# Mutating a minibinder against a bacterial translation initiation factor

The target is a bacterial translation initiation factor: MSREQSKRVYSTEQPVPRTARKENPAVPASGTPAPPERQQVTVRLERKGRGGKTVSVISGLQGAASEREALLKQLKTRLGTGGTVREDVLEIQGDHRDALCRMLQGLGYRPKRSGG

The starting minibinder is: SDEEELEEIKEKILLFLIAFNDYFWDGLDEIAEEAEDEEEEEIISKIYDKFEKTSKEIVKILNQ

The two are predicted to dock like this:
């Protein structure tokens, strides 16, 4: 998130926990999400499982799990396909990389396509 | 209006397709875990691919 990494050396006398970051005097514990355009979002294709199913994987999203679930629902509805949240990534069934990049761009992200 | 009825039907089909995709893929994933050889894996792979292609074609129809 921050570009230099652990240095908050001239914060005032209020301590900021190293695992937390930022905005009001009561800094959130951690993981205040960057704006969408600054999240390092990638979209990649994978083949998974014994049947070699094709899955589009979105990684690098920040924010709460509920926000990822809401985004997944929006994407599934627009694409007419299945998908699930797995840990920190969204898995969308099938190869939808072009459409996902366009949809994410429309939401303010700057997704990169990458190999898996 | 007739256009509103059409859009309502298209939305219902889309929501059904999404639910069916989740169900079908979950079921096929379980079957794939039982596969014991390359022939079984190949059949399952072809079915995944056919269903993905068919689902995309249905979405194209709905977006006409």
């Amino acid at each position: 998130m921050s570009r230099e990494q652990s240095k908050r050396v001239y914060s005032t006398e209020q301590p900021v926990p190293r695992t937390a970051r930022k905005e009001n005097p009561a800094v959130p514990a951690s993981g205040t999400p960057a704006p969408p355009e600054r999240q390092q979002v990638t979209v990649r294709l994978e083949r998974k499982g014994r049947g070699g199913k094709t899955v589009s994987v979105i990684s690098g999203l920040q924010g709460a799990a509920s926000e990822r679930e809401a985004l997944l629902k929006q994407l599934k509805t627009r694409l007419g396909t299945g998908g699930t949240v797995r840990e920190d990534v969204l898995e969308i069934q099938g190869d939808h990389r072009d459409a996902l990049c366009r949809m994410l761009q429309g939401l303010g992200y700057r997704p990169k396509r990458s190999g898996g | 209006s007739d256009e509103e009825e059409l859009e309502e039907i298209k939305e219902k089909i889309l929501l059904f397709l999404i639910a069916f995709n989740d169900y079908f893929w979950d079921g096929l994933d379980e079957i794939a875990e039982e596969a014991e050889d390359e022939e079984e894996e190949e059949i399952i792979s072809k079915i995944y691919d056919k269903f993905e292609k068919t689902s995309k074609e249905i979405v194209k129809i709905l977006n006409q």

All structures and binding outcomes here are computed predictions, and none has been checked by experiment.

## Along the two binder helices

The first mutant puts threonine in place of Leu14 and tryptophan in place of Glu33, which is predicted to weaken binding greatly. In the starting design, Leu14 grazes the target's Thr77 and Gly80, while the backbone of Glu33 hydrogen-bonds to the target's Arg50. The mutant cannot be placed reliably on the target, so there are no new contacts to explain the loss.

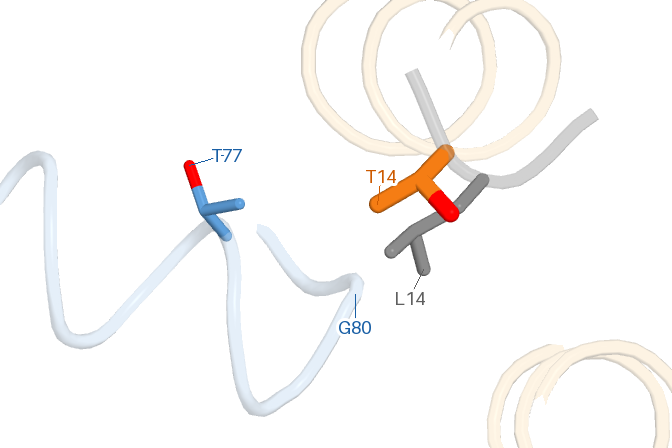
Threonine in place of Leu14, with the old side chain in gray, the new one in orange and the target's Thr77 and Gly80 in blue. The close-ups each come from a single predicted structure, whose polar contacts are dashed; some don't hold up in repeat predictions, and the text doesn't count them.

If asparagine goes in place of Glu33 and threonine in place of Ser45, the binder is expected to bind worse. Threonine retains a hydroxyl group and keeps serine's hydrogen bond to the target's Gly51 backbone. Asn33 loses the bond to the target's Arg50, a plausible cause, although the paired mutations cannot be separated.

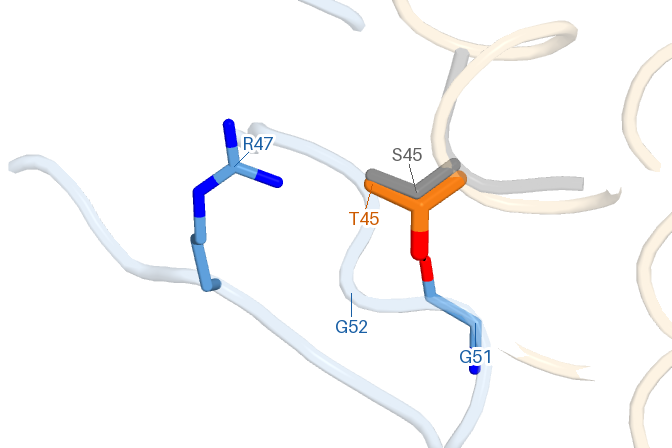
Threonine in place of Ser45, beside the target's Arg47, Gly51 and Gly52.

With asparagine in place of Glu52, predicted binding weakens. Glutamate rests against the target's Gly94 and hydrogen-bonds to the backbone of its Asp95. The shorter, neutral asparagine only skims that stretch, apparently gaining nothing in return.

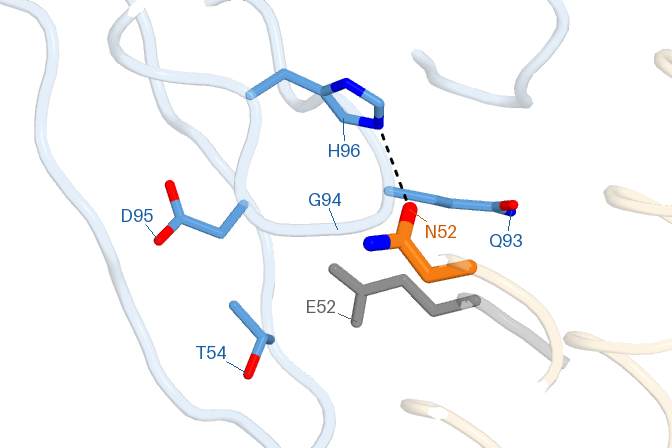
Asparagine in place of Glu52, near the target's Gln93, Gly94, Asp95 and His96.

Introduced together, serine in place of Glu52 and isoleucine in place of Val59 give a lower predicted affinity. Ser52 loses the bond to the target's Asp95, while Ile59 sits against the target's Gly80 as valine did. New hydrogen bonds from the binder's Asn21 and Trp25 to the target's Gln93 do not seem to compensate.

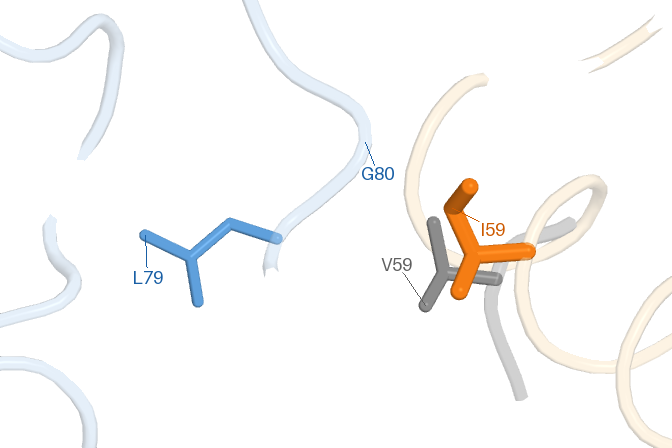
Isoleucine in place of Val59, beside the target's Leu79 and Gly80.

## Around the target's Arg50 and Gly80

Tryptophan in place of Ala35, together with tyrosine in place of Ser45, weakens modelled binding. The binder's loop loses its backbone hydrogen bond to the target's Arg50, and Tyr45 trades the bond to the target's Gly51 for packing and hydrogen bonding with its Arg47. Large aromatic rings may fit this glycine-rich region less well than small side chains.

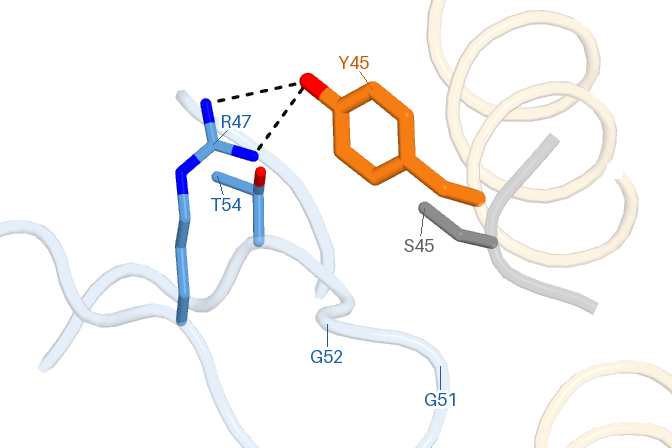
Tyrosine in place of Ser45, with the target's Arg47, Gly51, Gly52 and Thr54.

If the binder carries lysine in place of Glu11 and aspartate in place of Glu41, it is predicted to bind worse. Position 11 has no lasting contact with the target either way. Glu41 lies against the target's Arg50, which the shorter aspartate hardly reaches, suggesting that negative charge alone is not enough here.

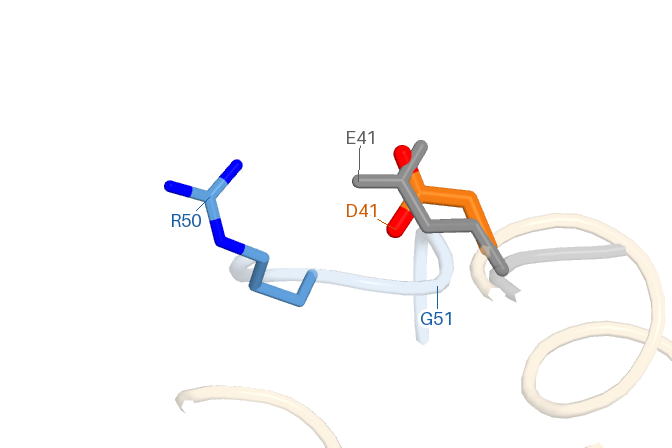
Aspartate in place of Glu41, near the target's Arg50 and Gly51.

With arginine in place of Ile18 and aspartate in place of Glu33, computed binding weakens. Arg18 keeps isoleucine's contacts with the target's Lys76, Thr77 and Gly80, reaches its Lys73 and hydrogen-bonds to Thr77. However, Asp33 loses the bond to the target's Arg50, and the binder's Val59 leaves Gly80. Placing a positive charge beside lysines may also carry a cost.

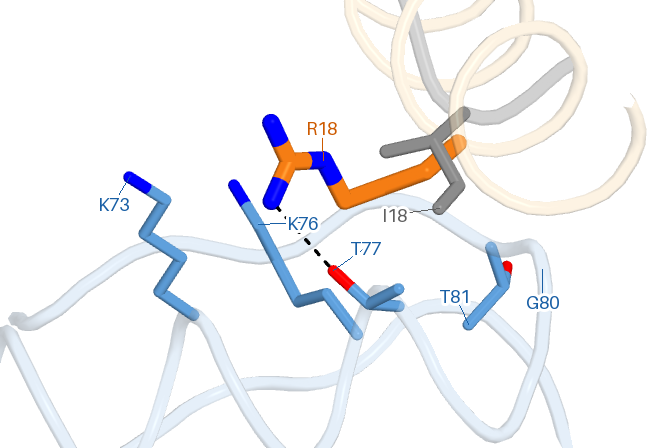
Arginine in place of Ile18, among the target's Lys73, Lys76, Thr77 and Gly80.

Introduced into the binder, leucine in place of Glu41 and asparagine in place of Ser55 give an improved predicted affinity. Leu41 maintains the packing against the target's Arg50, whose hydrocarbon stem can suit a nonpolar partner. Ser55 had no stable contact, but the longer Asn55 hydrogen-bonds to the target's Gly80 backbone. The backbone of the binder's Ala32 also gains a bond to Arg50. Either mutation could be responsible, and both carry forward in the best design so far.

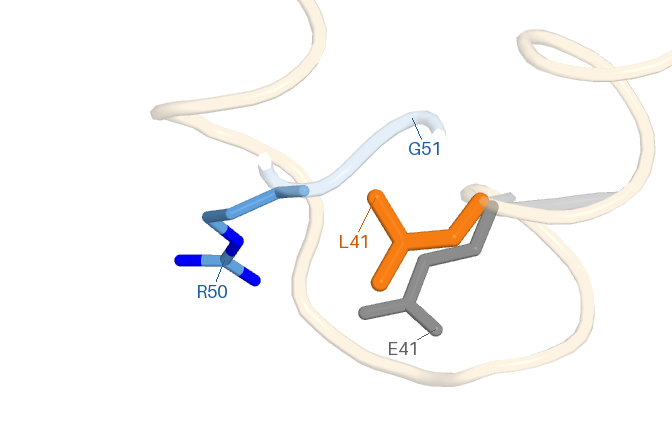
Leucine in place of Glu41 near the target's Arg50 and Gly51, with the old binder laid onto the new pose.

## The target's helix and Gly94 loop

Glutamine in place of both Ile18 and Ser45 is predicted to weaken binding relative to this new design. Gln18 keeps most of isoleucine's contacts but loses the target's Thr81, and Gln45 gives up the bond to the target's Gly51. The binder's Leu17 and Asn21 gain contacts with the target's Gly80 as Val59 loses its own. A salt bridge between the binder's Asp49 and the target's Arg47 also disappears, so the cost may be spread across the interface.

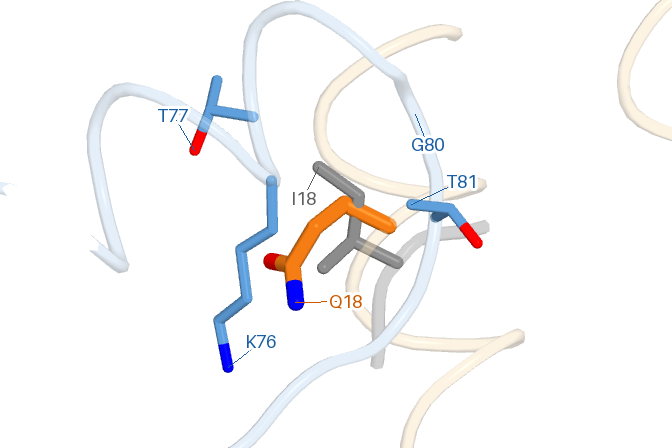
Glutamine in place of Ile18, beside the target's Lys76, Thr77, Gly80 and Thr81.

If glutamine in place of Ile18 is paired instead with leucine in place of Glu52, the binder is expected to bind far worse. The same shifts appear around the target's Gly80 and Arg47. Leu52 still meets the target's Gly94, but its nonpolar side chain cannot hydrogen-bond, and the link to the target's Asp95 is lost. Exposed backbone in this loop may be a poor match for leucine.

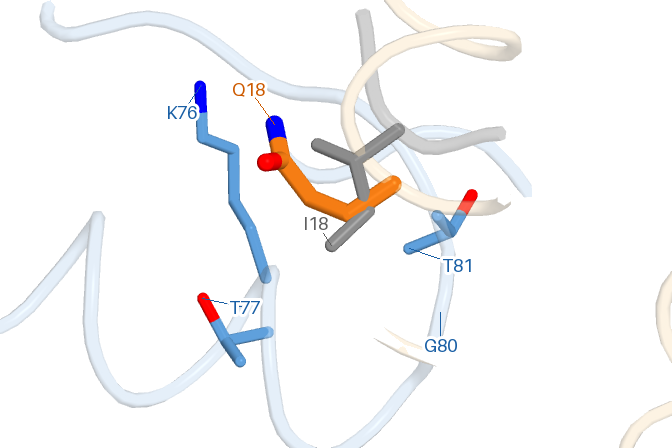
Glutamine in place of Ile18, with the target's Lys76, Thr77, Gly80 and Thr81.

With phenylalanine in place of Glu7 and serine in place of Glu52, predicted binding holds about steady. Position 7 stays out of the interface, and Ser52 again drops the bond to the target's Asp95. That bond therefore looks dispensable in this design, even though the earlier mutant containing Ser52 fared worse. Neither mutation is kept.

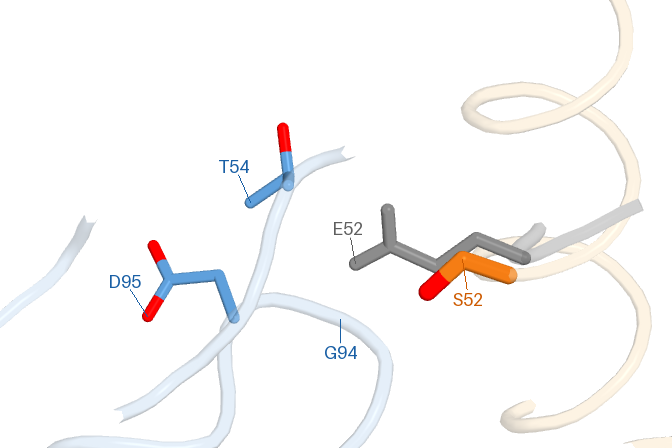
Serine in place of Glu52, near the target's Thr54, Gly94 and Asp95.

## The binder's tip and the surface around the target's Gln93

Introduced at the start of the binder, aspartate in place of Ser1 leaves predicted affinity essentially conserved. Neither residue makes a lasting contact with the target, and the best design so far stays as it is.

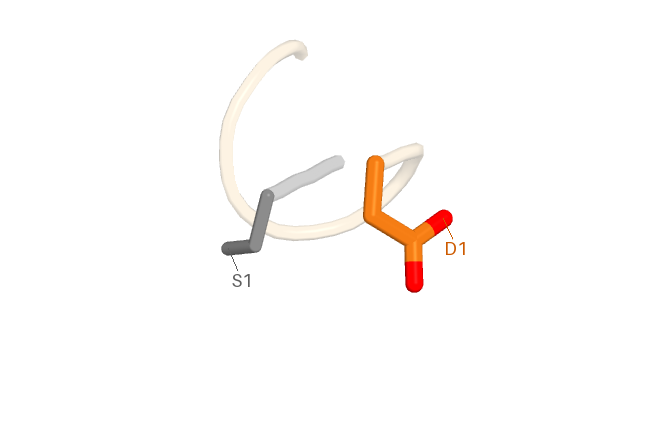
Aspartate in place of Ser1, with no target residue close enough to be drawn.

Serine in place of Asn21, along with aspartate in place of Glu52, improves predicted binding. Ser21 keeps a hydrogen bond from its backbone to the target's Gln93. Asp52 loses the bond to the target's Asp95 and only brushes its Thr54, Gln93 and Gly94, while the binder's Glu33 loses its bond to the target's Arg50. These contacts do not explain the gain. Both mutations carry forward.

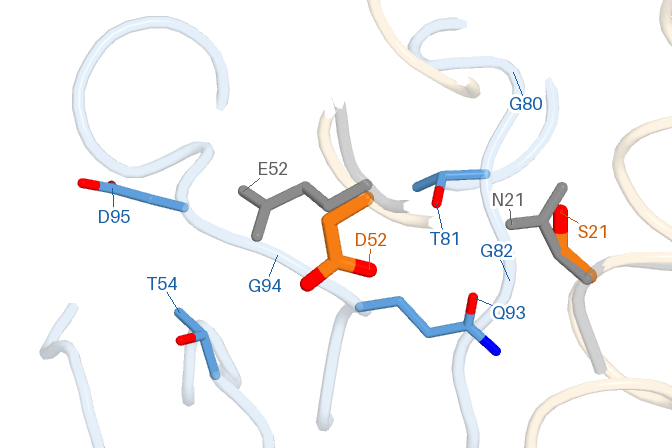
Serine in place of Asn21 and aspartate in place of Glu52, with target residues including Thr54, Gln93, Gly94 and Asp95.

If lysine goes in place of Leu14 and alanine in place of Ile18, the binder is predicted to bind worse. Position 14 shifts from the target's Gly80 to its Thr77, and the small Ala18 keeps the target's Lys76 but loses Gly80 and Thr81. Nearby binder residues pick up contacts, yet Ser21, Trp25 and Val59 each give one up. The helix probably benefits from nonpolar bulk here, since glycine leaves its backbone open to close packing.

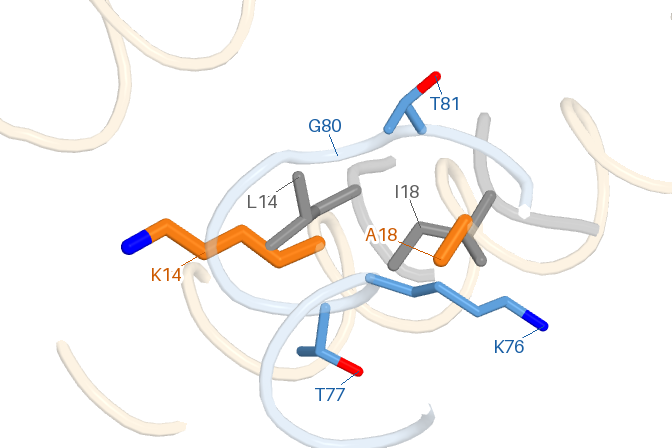
Lysine in place of Leu14 and alanine in place of Ile18, facing the target's Lys76, Thr77, Gly80 and Thr81.

With histidine in place of Phe51, modelled binding improves. Both rings make only glancing contact with the target's Gln93, so the contacts offer no clear reason. A smaller, more polar ring may be better suited to sitting near glutamine. His51 joins the best design so far.

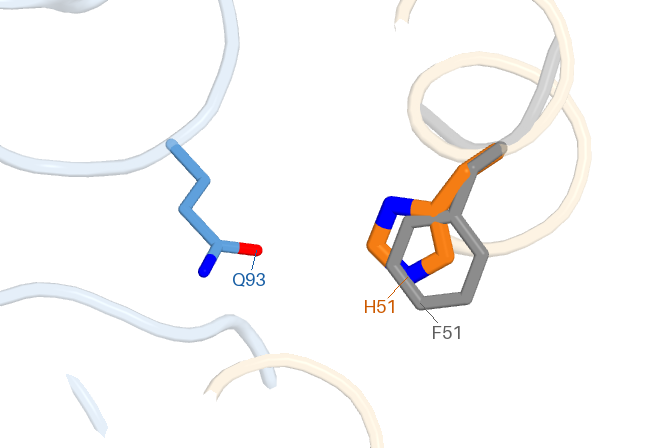
Histidine in place of Phe51, beside the target's Gln93.

Introduced together, threonine in place of Asp22 and glutamate in place of Trp25 give a severely compromised predicted affinity. Asp22 forms a salt bridge with the target's Lys76 and a hydrogen bond to its Gly83 backbone, and neutral threonine makes neither. The broad ring of Trp25 spans the target's Lys53, Val55 and Gln93, whereas glutamate retains only Gln93. The binder's Ile18 also parts from Lys76, and Ser21 loses its bond to Gln93.

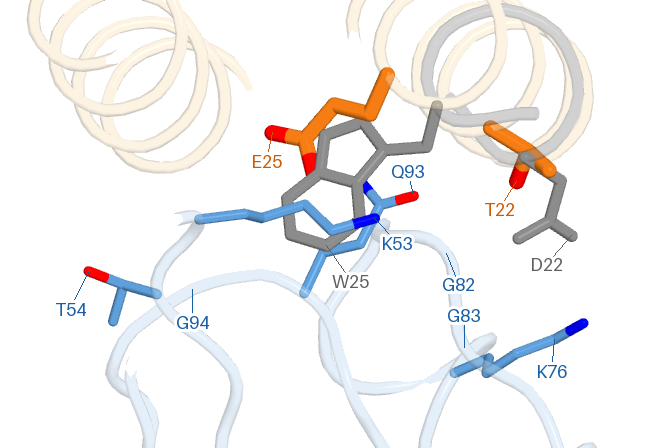
Threonine in place of Asp22 and glutamate in place of Trp25, with target residues including Lys53, Lys76, Gly83 and Gln93.

Tryptophan in place of Asp22, combined with threonine in place of Asn55, greatly weakens predicted binding. Trp22 forfeits the links to the target's Lys76 and Gly83, and the shorter Thr55 misses the bond to its Gly80. The binder's Leu14, Ser21 and Val59 lose contacts too, while Leu17 and Asp52 gain some. Both mutants lacking Asp22 fare badly, which suggests that it matters, though neither changes it alone.

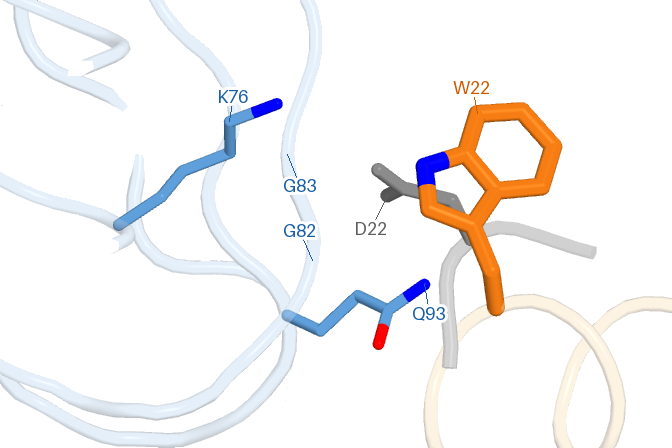
Tryptophan in place of Asp22, near the target's Lys76, Gly82, Gly83 and Gln93.

## The whole interface

The best design overall carries Ser21, Leu41, His51, Asp52 and Asn55, and is predicted to bind far better than the starting design.

Its sequence is: SDEEELEEIKEKILLFLIAFSDYFWDGLDEIAEEAEDEEELEIISKIYDKHDKTNKEIVKILNQ

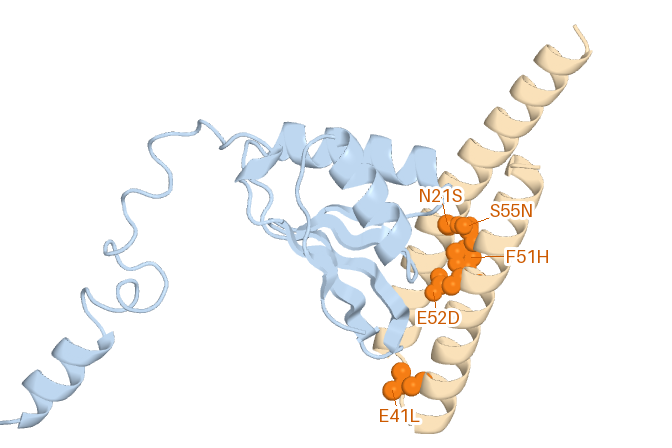
The final complex, with the target in pale blue, the binder in pale orange and the side chains that differ from the start as orange spheres.

The predictions favor a binder that pairs with this target's positive side chains and fits closely against its exposed backbone. On the first helix, that means nonpolar Leu14 and Ile18 near the target's Gly80, a short acid at position 22 for its Lys76, and a broad aromatic ring at position 25 across its Lys53, Val55 and Gln93. The binder's Asp29 and Asp49 add salt bridges to the target's Lys53 and Arg47, though neither is tested by mutation.

On the second helix, the predictions favor leucine at 41 against the target's Arg50 together with asparagine at 55 bonding to its Gly80, a small serine at 45 beside its Gly51, and histidine at 51. Position 52 seems to depend on context, with aspartate favored alongside Ser21. The binder's Tyr48, Lys56 and Val59 complete the modelled contact surface.

The changes to avoid, judging mostly from paired mutations, are replacing Asp22 or Trp25, putting polar or tiny side chains at 14 and 18, and adding bulk at 33, 35 or 45, where the modelled binder hydrogen-bonds to the target's Arg50 and Gly51.